User: The target is a bacterial addiction module toxin: MWEVLESRLCKRQLKRAPKEVVKQYEAWKEVVQASGPRALRLIPGYRDHALKGEWKGARSSYLTKKWRVLYVVEGDRFEVLVLEVNPHDY

The starting design is a 64-residue minibinder: QHKYAELFKGPNGEVARRIVRHLKVLHKGDEKAFDANVEMLKEFSSEELTNLLAVLDKMAAAAQ

Predicted starting complex, target first:
Amino acid sequence: MWEVLESRLCKRQLKRAPKEVVKQYEAWKEVVQASGPRALRLIPGYRDHALKGEWKGARSSYLTKKWRVLYVVEGDRFEVLVLEVNPHDY
Amino acid sequence: QHKYAELFKGPNGEVARRIVRHLKVLHKGDEKAFDANVEMLKEFSSEELTNLLAVLDKMAAAAQ
Repeated sequence: MWEVLESRLCKRQLKRAPKEVVKQYEAWKEVVQASGPRALRLIPGYRDHALKGEWKGARSSYLTKKWRVLYVVEGDRFEVLVLEVNPHDY
Repeated sequence: QHKYAELFKGPNGEVARRIVRHLKVLHKGDEKAFDANVEMLKEFSSEELTNLLAVLDKMAAAAQ
């Protein structure tokens, strides 16, 4: 079973997030806890993908059109660390 | 069909078939994505597949 750890920053961001974003985030966590982060790729709505550049080594999933989860995977420990949950405007 | 025979014939076959039914809906119109994701299921343990099915069932019910 996978563990989802949350940064201090993401906890603050979640407190300010709309209720729908929080509900989608809880569903996202359930997928990761139940089946691991690779299961996120099975759900096309998340558009889960690896990040590039300065964020290399991290991944992103969308919760809504604007809000995303930024996270890193520690596969050897079966852990995911959520770094941020924030709006991603284009 | 035959390329997934080992997945469907194994001890996880019934769970895998139910997951595949979800993936057909989720990836409707994108055969390449569907095939890739079904192939990925071979890497999942029995526990992971069972848990994944439960989550997919819950998500589908919430969408109604």

Reply: All structures and effects on binding here are computed, not measured, and reflect how a structure prediction model judges the interface.

User: What do the binder mutations p.Leu26Thr, p.Glu43Asp and p.Glu48Asp do?

Reply: Together they are computed to be unfavorable, so the starting design remains the baseline. They shorten side chains in helices 2, 3 and 4. Neither design has a reliable placement on the target, so contacts cannot explain the result.

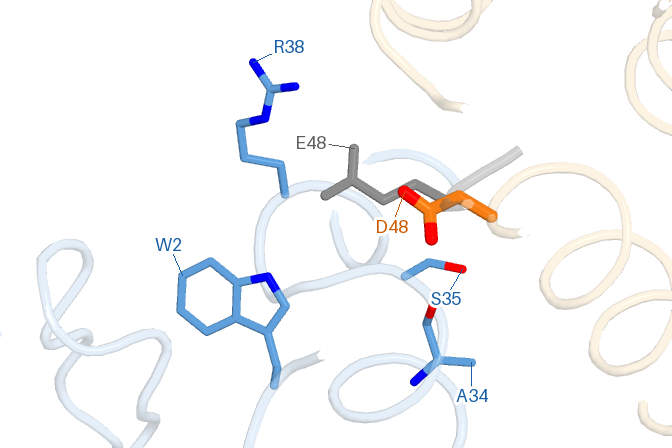
Binder mutation p.Glu48Asp, with the old side chain gray, the new one orange, and target Trp2, Ala34, Ser35 and Arg38 blue. Here and below, any dashes link polar atoms that lie close in one sampled model; the text goes by what most predictions agree on, which may be fewer bonds.

User: What about p.Glu6Asp?

Reply: It is computed to be neutral and is not kept. This helix 1 side chain shortens but retains its negative charge, and the binder's position stays uncertain.

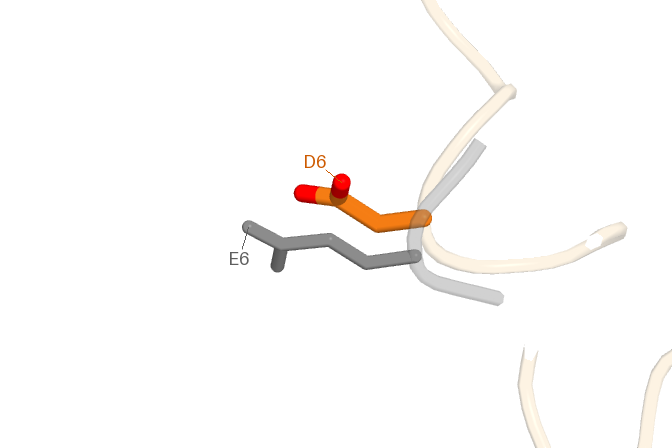
Binder mutation p.Glu6Asp, with no target residue close enough to draw.

User: How do p.Phe44Glu, p.Asn51Ser and p.Leu56Phe fare?

Reply: This candidate is computed to be unfavorable and is dropped. An aromatic loop residue becomes acidic, while helix 4 gets a smaller polar group and a bulkier hydrophobic one. No dependable interface emerges to show which matters.

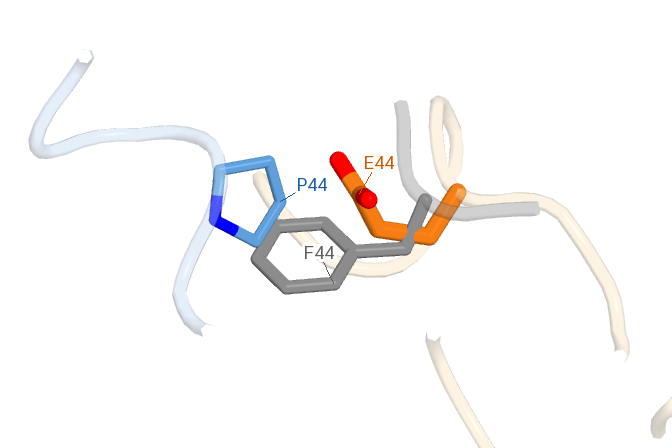
Binder mutation p.Phe44Glu near target Pro44, with the old binder overlaid on the new pose.

User: And p.Phe44Trp, p.Asn51Phe and p.Met59Phe?

Reply: The set is computed to be unfavorable, leaving the baseline unchanged. Extra aromatic bulk in the loop and helix 4 offers more hydrophobic surface, yet the binder still finds no convincing site.

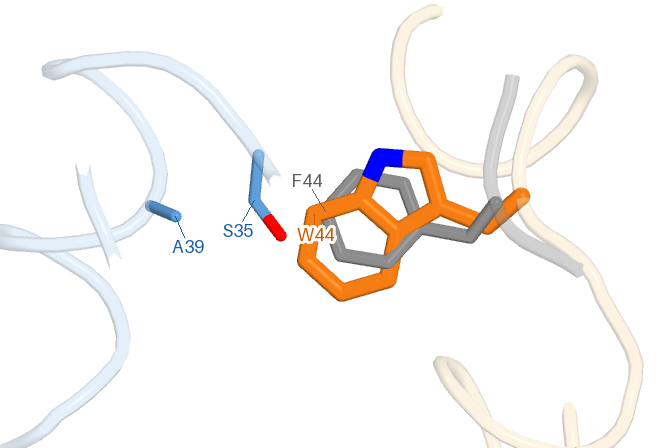
Binder mutation p.Phe44Trp near target Ser35 and Ala39, with the old binder overlaid on the new pose.

User: What does p.Asn37His do alone?

Reply: Histidine here is computed to be unfavorable, so asparagine stays. A larger polar ring replaces an amide in helix 3, but there are no trustworthy contacts to interpret.

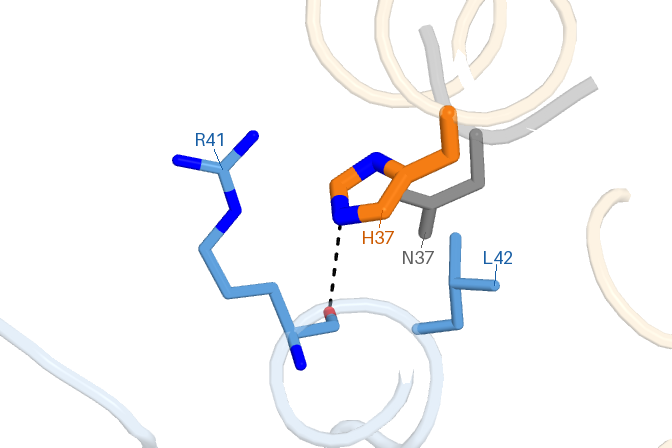
Binder mutation p.Asn37His beside target Arg41 and Leu42.

User: What happens with p.Leu23Tyr, p.His27Tyr and p.Leu52Asn?

Reply: They are computed to be unfavorable and are discarded. Helix 2 gains bulky phenol rings and helix 4 loses a hydrophobic side chain, with the docking still unresolved.

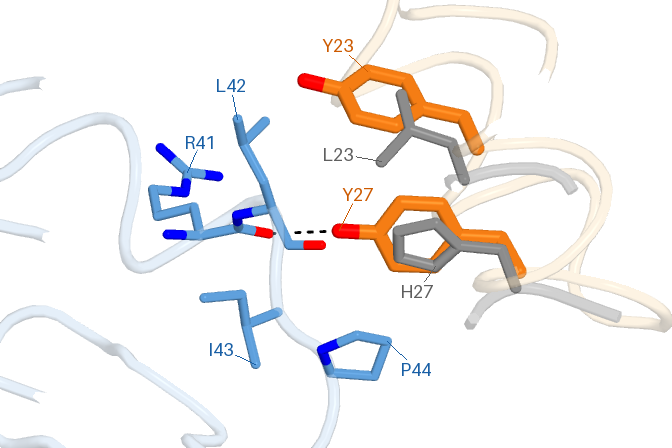
Binder mutations p.His27Tyr and p.Leu23Tyr with target Arg41, Leu42, Ile43 and Pro44.

User: How about p.Phe44Tyr, p.Val55Met and p.Met59Arg?

Reply: Their net effect is computed to be neutral, and the baseline stands. The loop stays aromatic, while helix 4 gains a longer side chain at 55 and a positive charge at 59. Placement remains unclear, and opposing effects could be cancelling.

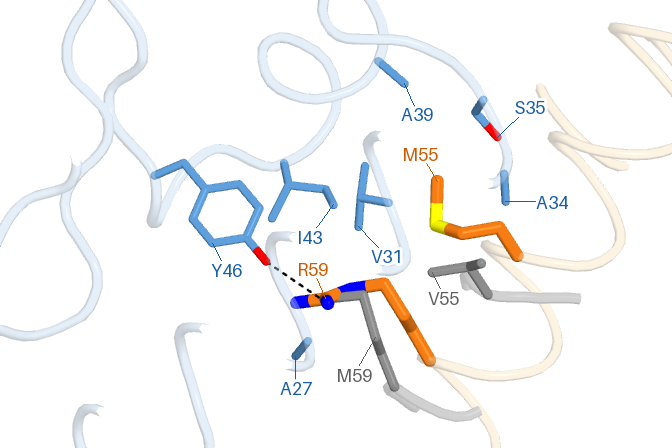
Binder mutations p.Val55Met and p.Met59Arg with target residues including Ala27, Val31, Ala34 and Tyr46.

User: What comes of p.Glu43Asp with p.Phe44Asp?

Reply: The pair is computed to be unfavorable and is set aside. It puts short acidic side chains together where helix 3 meets the loop, without producing a credible binding arrangement.

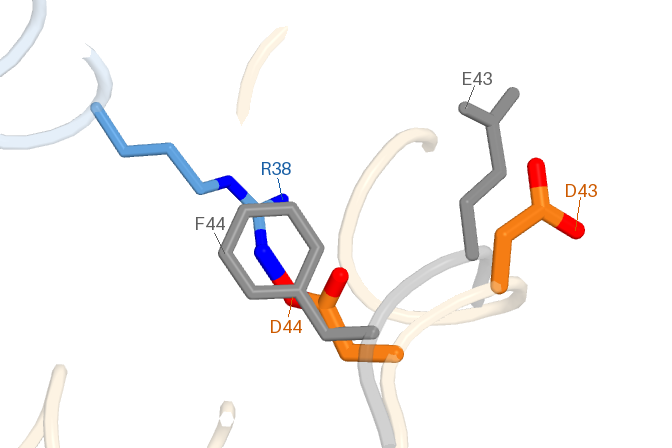
Binder mutations p.Phe44Asp and p.Glu43Asp near target Arg38, with the old binder overlaid on the new pose.

User: And p.Asn51Gln, p.Leu52Lys and p.Met59Leu?

Reply: This helix 4 candidate is computed to be unfavorable and is not adopted. Trading leucine for charged lysine is the sharpest chemical change, but the modelled complex is too uncertain to blame it.

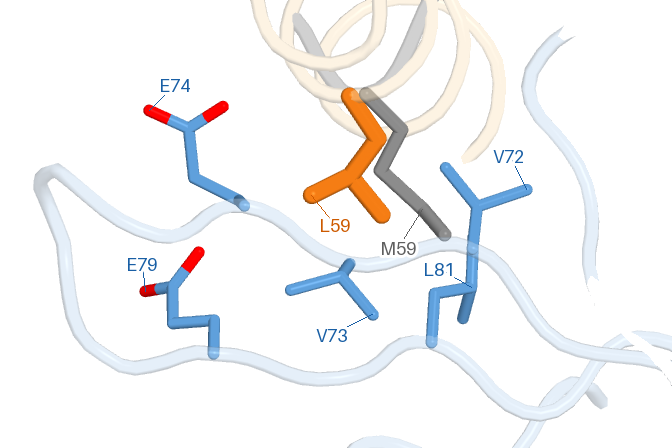
Binder mutation p.Met59Leu near target Val72, Val73, Glu74, Glu79 and Leu81, with the old binder overlaid on the new pose.

User: What about p.Asn37Leu, p.Asn51Tyr and p.Lys58Gly?

Reply: These are computed to be unfavorable, so the baseline holds. Positions 37 and 51 become more hydrophobic, and glycine may loosen helix 4, though no reliable contacts point to a cause.

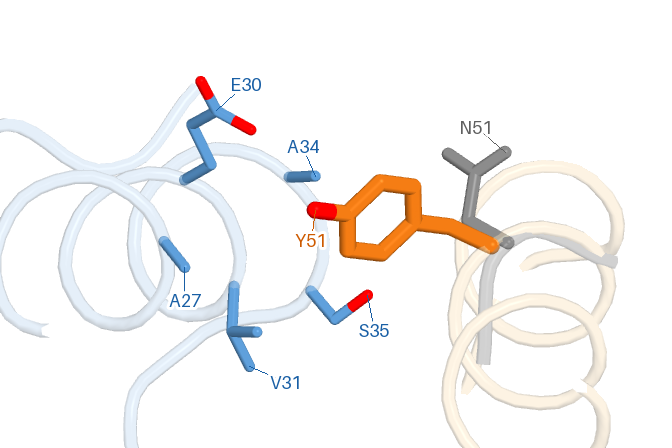
Binder mutation p.Asn51Tyr near target Ala27, Glu30, Val31, Ala34 and Ser35, with the old binder overlaid on the new pose.

User: What does p.Phe44Asp do alone?

Reply: By itself it is computed to be unfavorable, and phenylalanine stays. Contacts remain undefined, but this isolated change suggests that the loop position suits a hydrophobic ring better than a small acid.

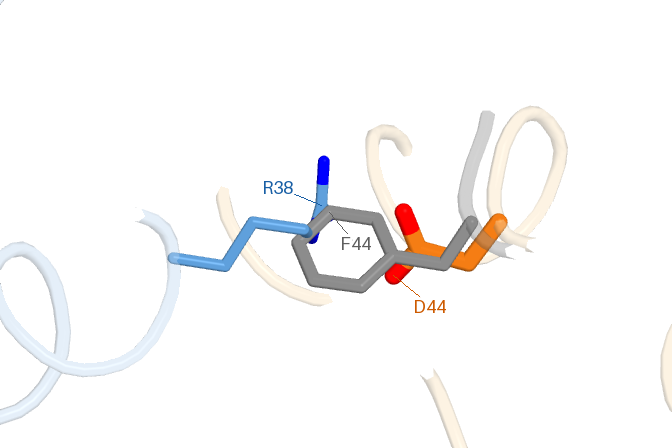
Binder mutation p.Phe44Asp near target Arg38, with the old binder overlaid on the new pose.

User: How do p.Leu41Tyr, p.Phe44Ile and p.Leu52Arg fare?

Reply: The combination is computed to be unfavorable and is dropped. Helix 3 gains a ring, the loop loses one, and helix 4 gains a charge. With no settled binding site, the reason stays open.

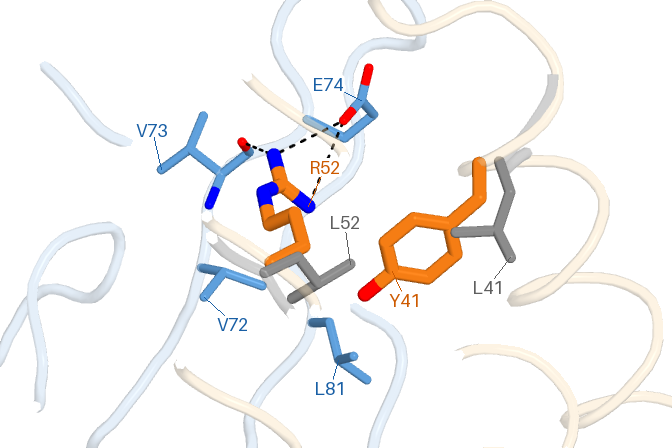
Binder mutations p.Leu52Arg and p.Leu41Tyr near target Val72, Val73, Glu74 and Leu81, with the old binder overlaid on the new pose.

User: What about p.Asn37Ala?

Reply: It is computed to be strongly favorable, and this candidate becomes the baseline. The previously unplaced binder now has a defined position, with its Ala37 just grazing target Leu42.

So light a contact suggests that the gain comes mainly from removing asparagine. Alanine is small, favors helices and brings no polar amide near the target's leucine. Size may matter, since histidine was unfavorable here, as was leucine, although that came with other mutations.

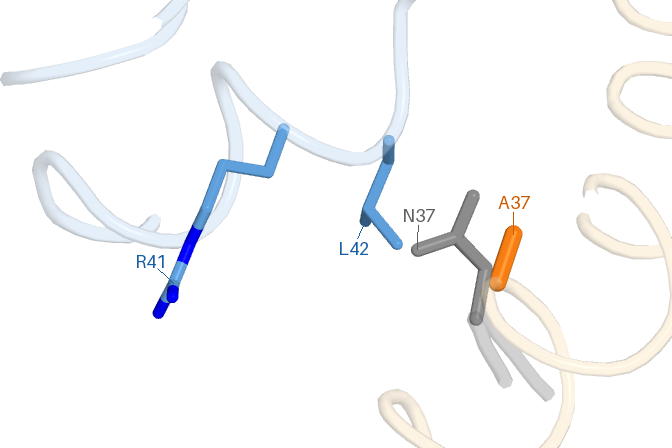
Binder mutation p.Asn37Ala beside target Arg41 and Leu42.

User: What happens with p.Ala33Gly and p.Lys42Arg?

Reply: The pair is computed to be favorable, and both join the baseline. Neither helix 3 position touches the target consistently, before or after. However, binder Ala37 and Leu41 now rest against target Leu42. The helix may be seating more closely, though neither mutation can be credited separately.

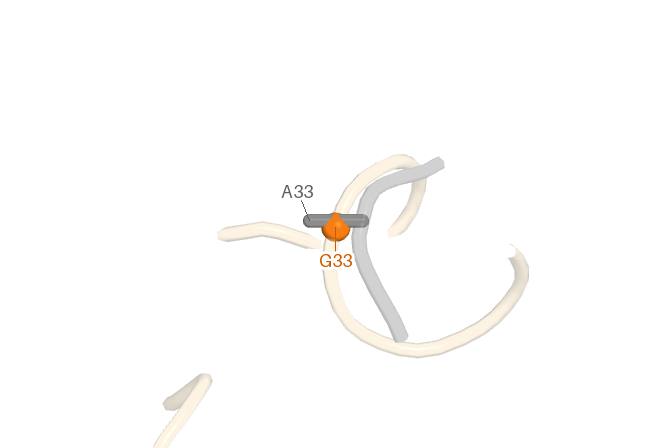
Binder mutation p.Ala33Gly, with no target residue close enough to draw.

User: And p.Gln1Ser, p.Glu6Asp and p.Val20Ala?

Reply: This candidate is computed to be favorable, so all three carry forward. They shrink side chains at the N-terminus and in helices 1 and 2. None has a lasting target contact in either design, so contacts do not explain the gain. Earlier, p.Glu6Asp alone was neutral, but on a different baseline.

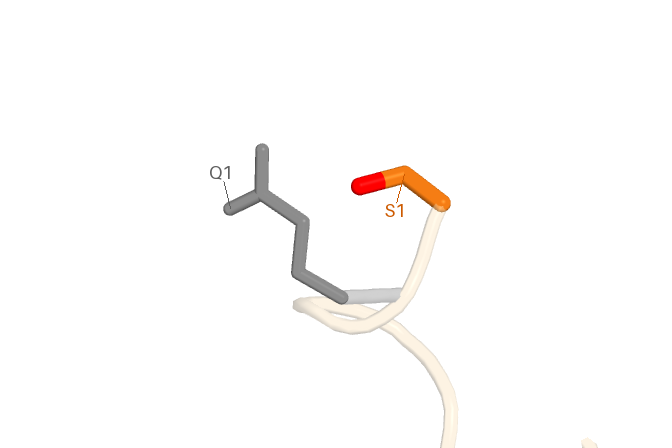
Binder mutation p.Gln1Ser, with the old binder overlaid on the new pose and no target residue close enough to draw.

User: What do p.Met40Leu, p.Glu43Tyr and p.Asn51Phe do?

Reply: They are computed to be strongly unfavorable and are not kept. In helix 3, binder Met40 lies against target Arg41 and Leu42, whereas the shorter, branched leucine reaches only Leu42. Binder position 43 keeps its backbone hydrogen bond to target Arg38 but loses its negative charge. In helix 4, binder Phe51 retains asparagine's contact with target Ala34 and adds target Met1.

Lost packing, lost charge near an arginine or crowding by the new rings could each contribute. The added contact evidently does not guarantee a better candidate.

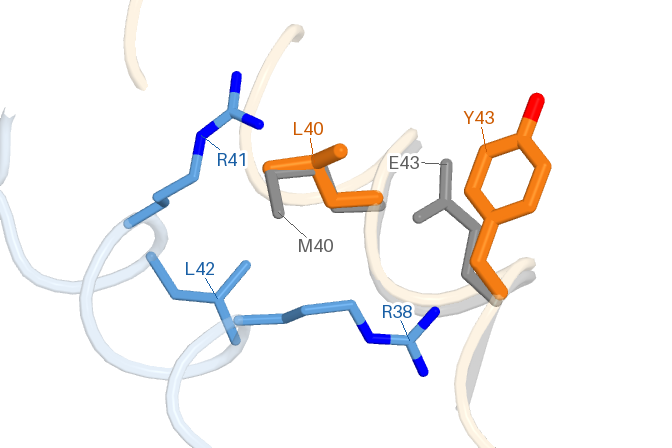
Binder mutations p.Met40Leu and p.Glu43Tyr with target Arg38, Arg41 and Leu42.

User: How about p.His2Asn and p.Leu26Met?

Reply: The result is computed to be neutral, leaving the baseline as it is. Binder position 2, in the N-terminal loop, has no persistent target contact either way. In helix 2, methionine nestles against target Ile43 and Pro44 just as leucine does, suggesting that either hydrophobic chain can cover this patch.

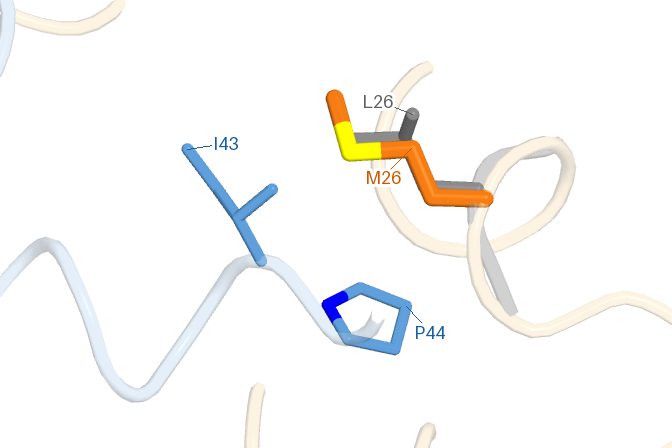
Binder mutation p.Leu26Met beside target Ile43 and Pro44.

User: Which design comes out best overall?

Reply: The one carrying p.Gln1Ser, p.Glu6Asp, p.Val20Ala, p.Ala33Gly, p.Asn37Ala and p.Lys42Arg: SHKYADLFKGPNGEVARRIARHLKVLHKGDEKGFDAAVEMLREFSSEELTNLLAVLDKMAAAAQ

Relative to the start, it is computed to be strongly favorable, and its interface is predicted with confidence.

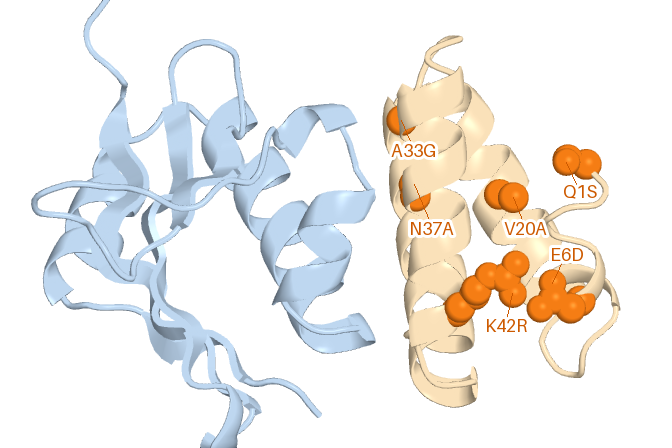
The whole final complex, with the target pale blue, the binder pale orange and side chains that differ from the start as orange spheres.

User: What does this target want from a binder?

Reply: The predictions favor a hydrophobic cradle around target Leu42, formed by binder Leu23, Ala37, Met40, Leu41 and Phe44. The clearest evidence supports a small alanine at 37. An aromatic ring appears to suit 44, where phenylalanine also covers target Ser35, Arg38 and Ala39. Alongside, leucine or methionine at binder position 26 meets target Ile43 and Pro44, while binder His27 leans on Pro44 and hydrogen-bonds to the backbone of target Leu42.

Complementary charges border this patch. Binder Glu48 forms a salt bridge with target Arg38 and a backbone hydrogen bond with target Ser35, and binder Lys58 pairs with target Glu30. Between them on helix 4, binder Asn51 touches target Ala34, and hydrophobic Val55 sits against target Glu30 and Val31. These roles come from the modelled structure, without isolated mutations to confirm them.

The predictions argue against histidine at 37 and aspartate at 44. Less certainly, because these changes came in groups, they favor keeping Met40, Glu43 and Asn51 and avoiding polar or charged replacements for binder Leu52.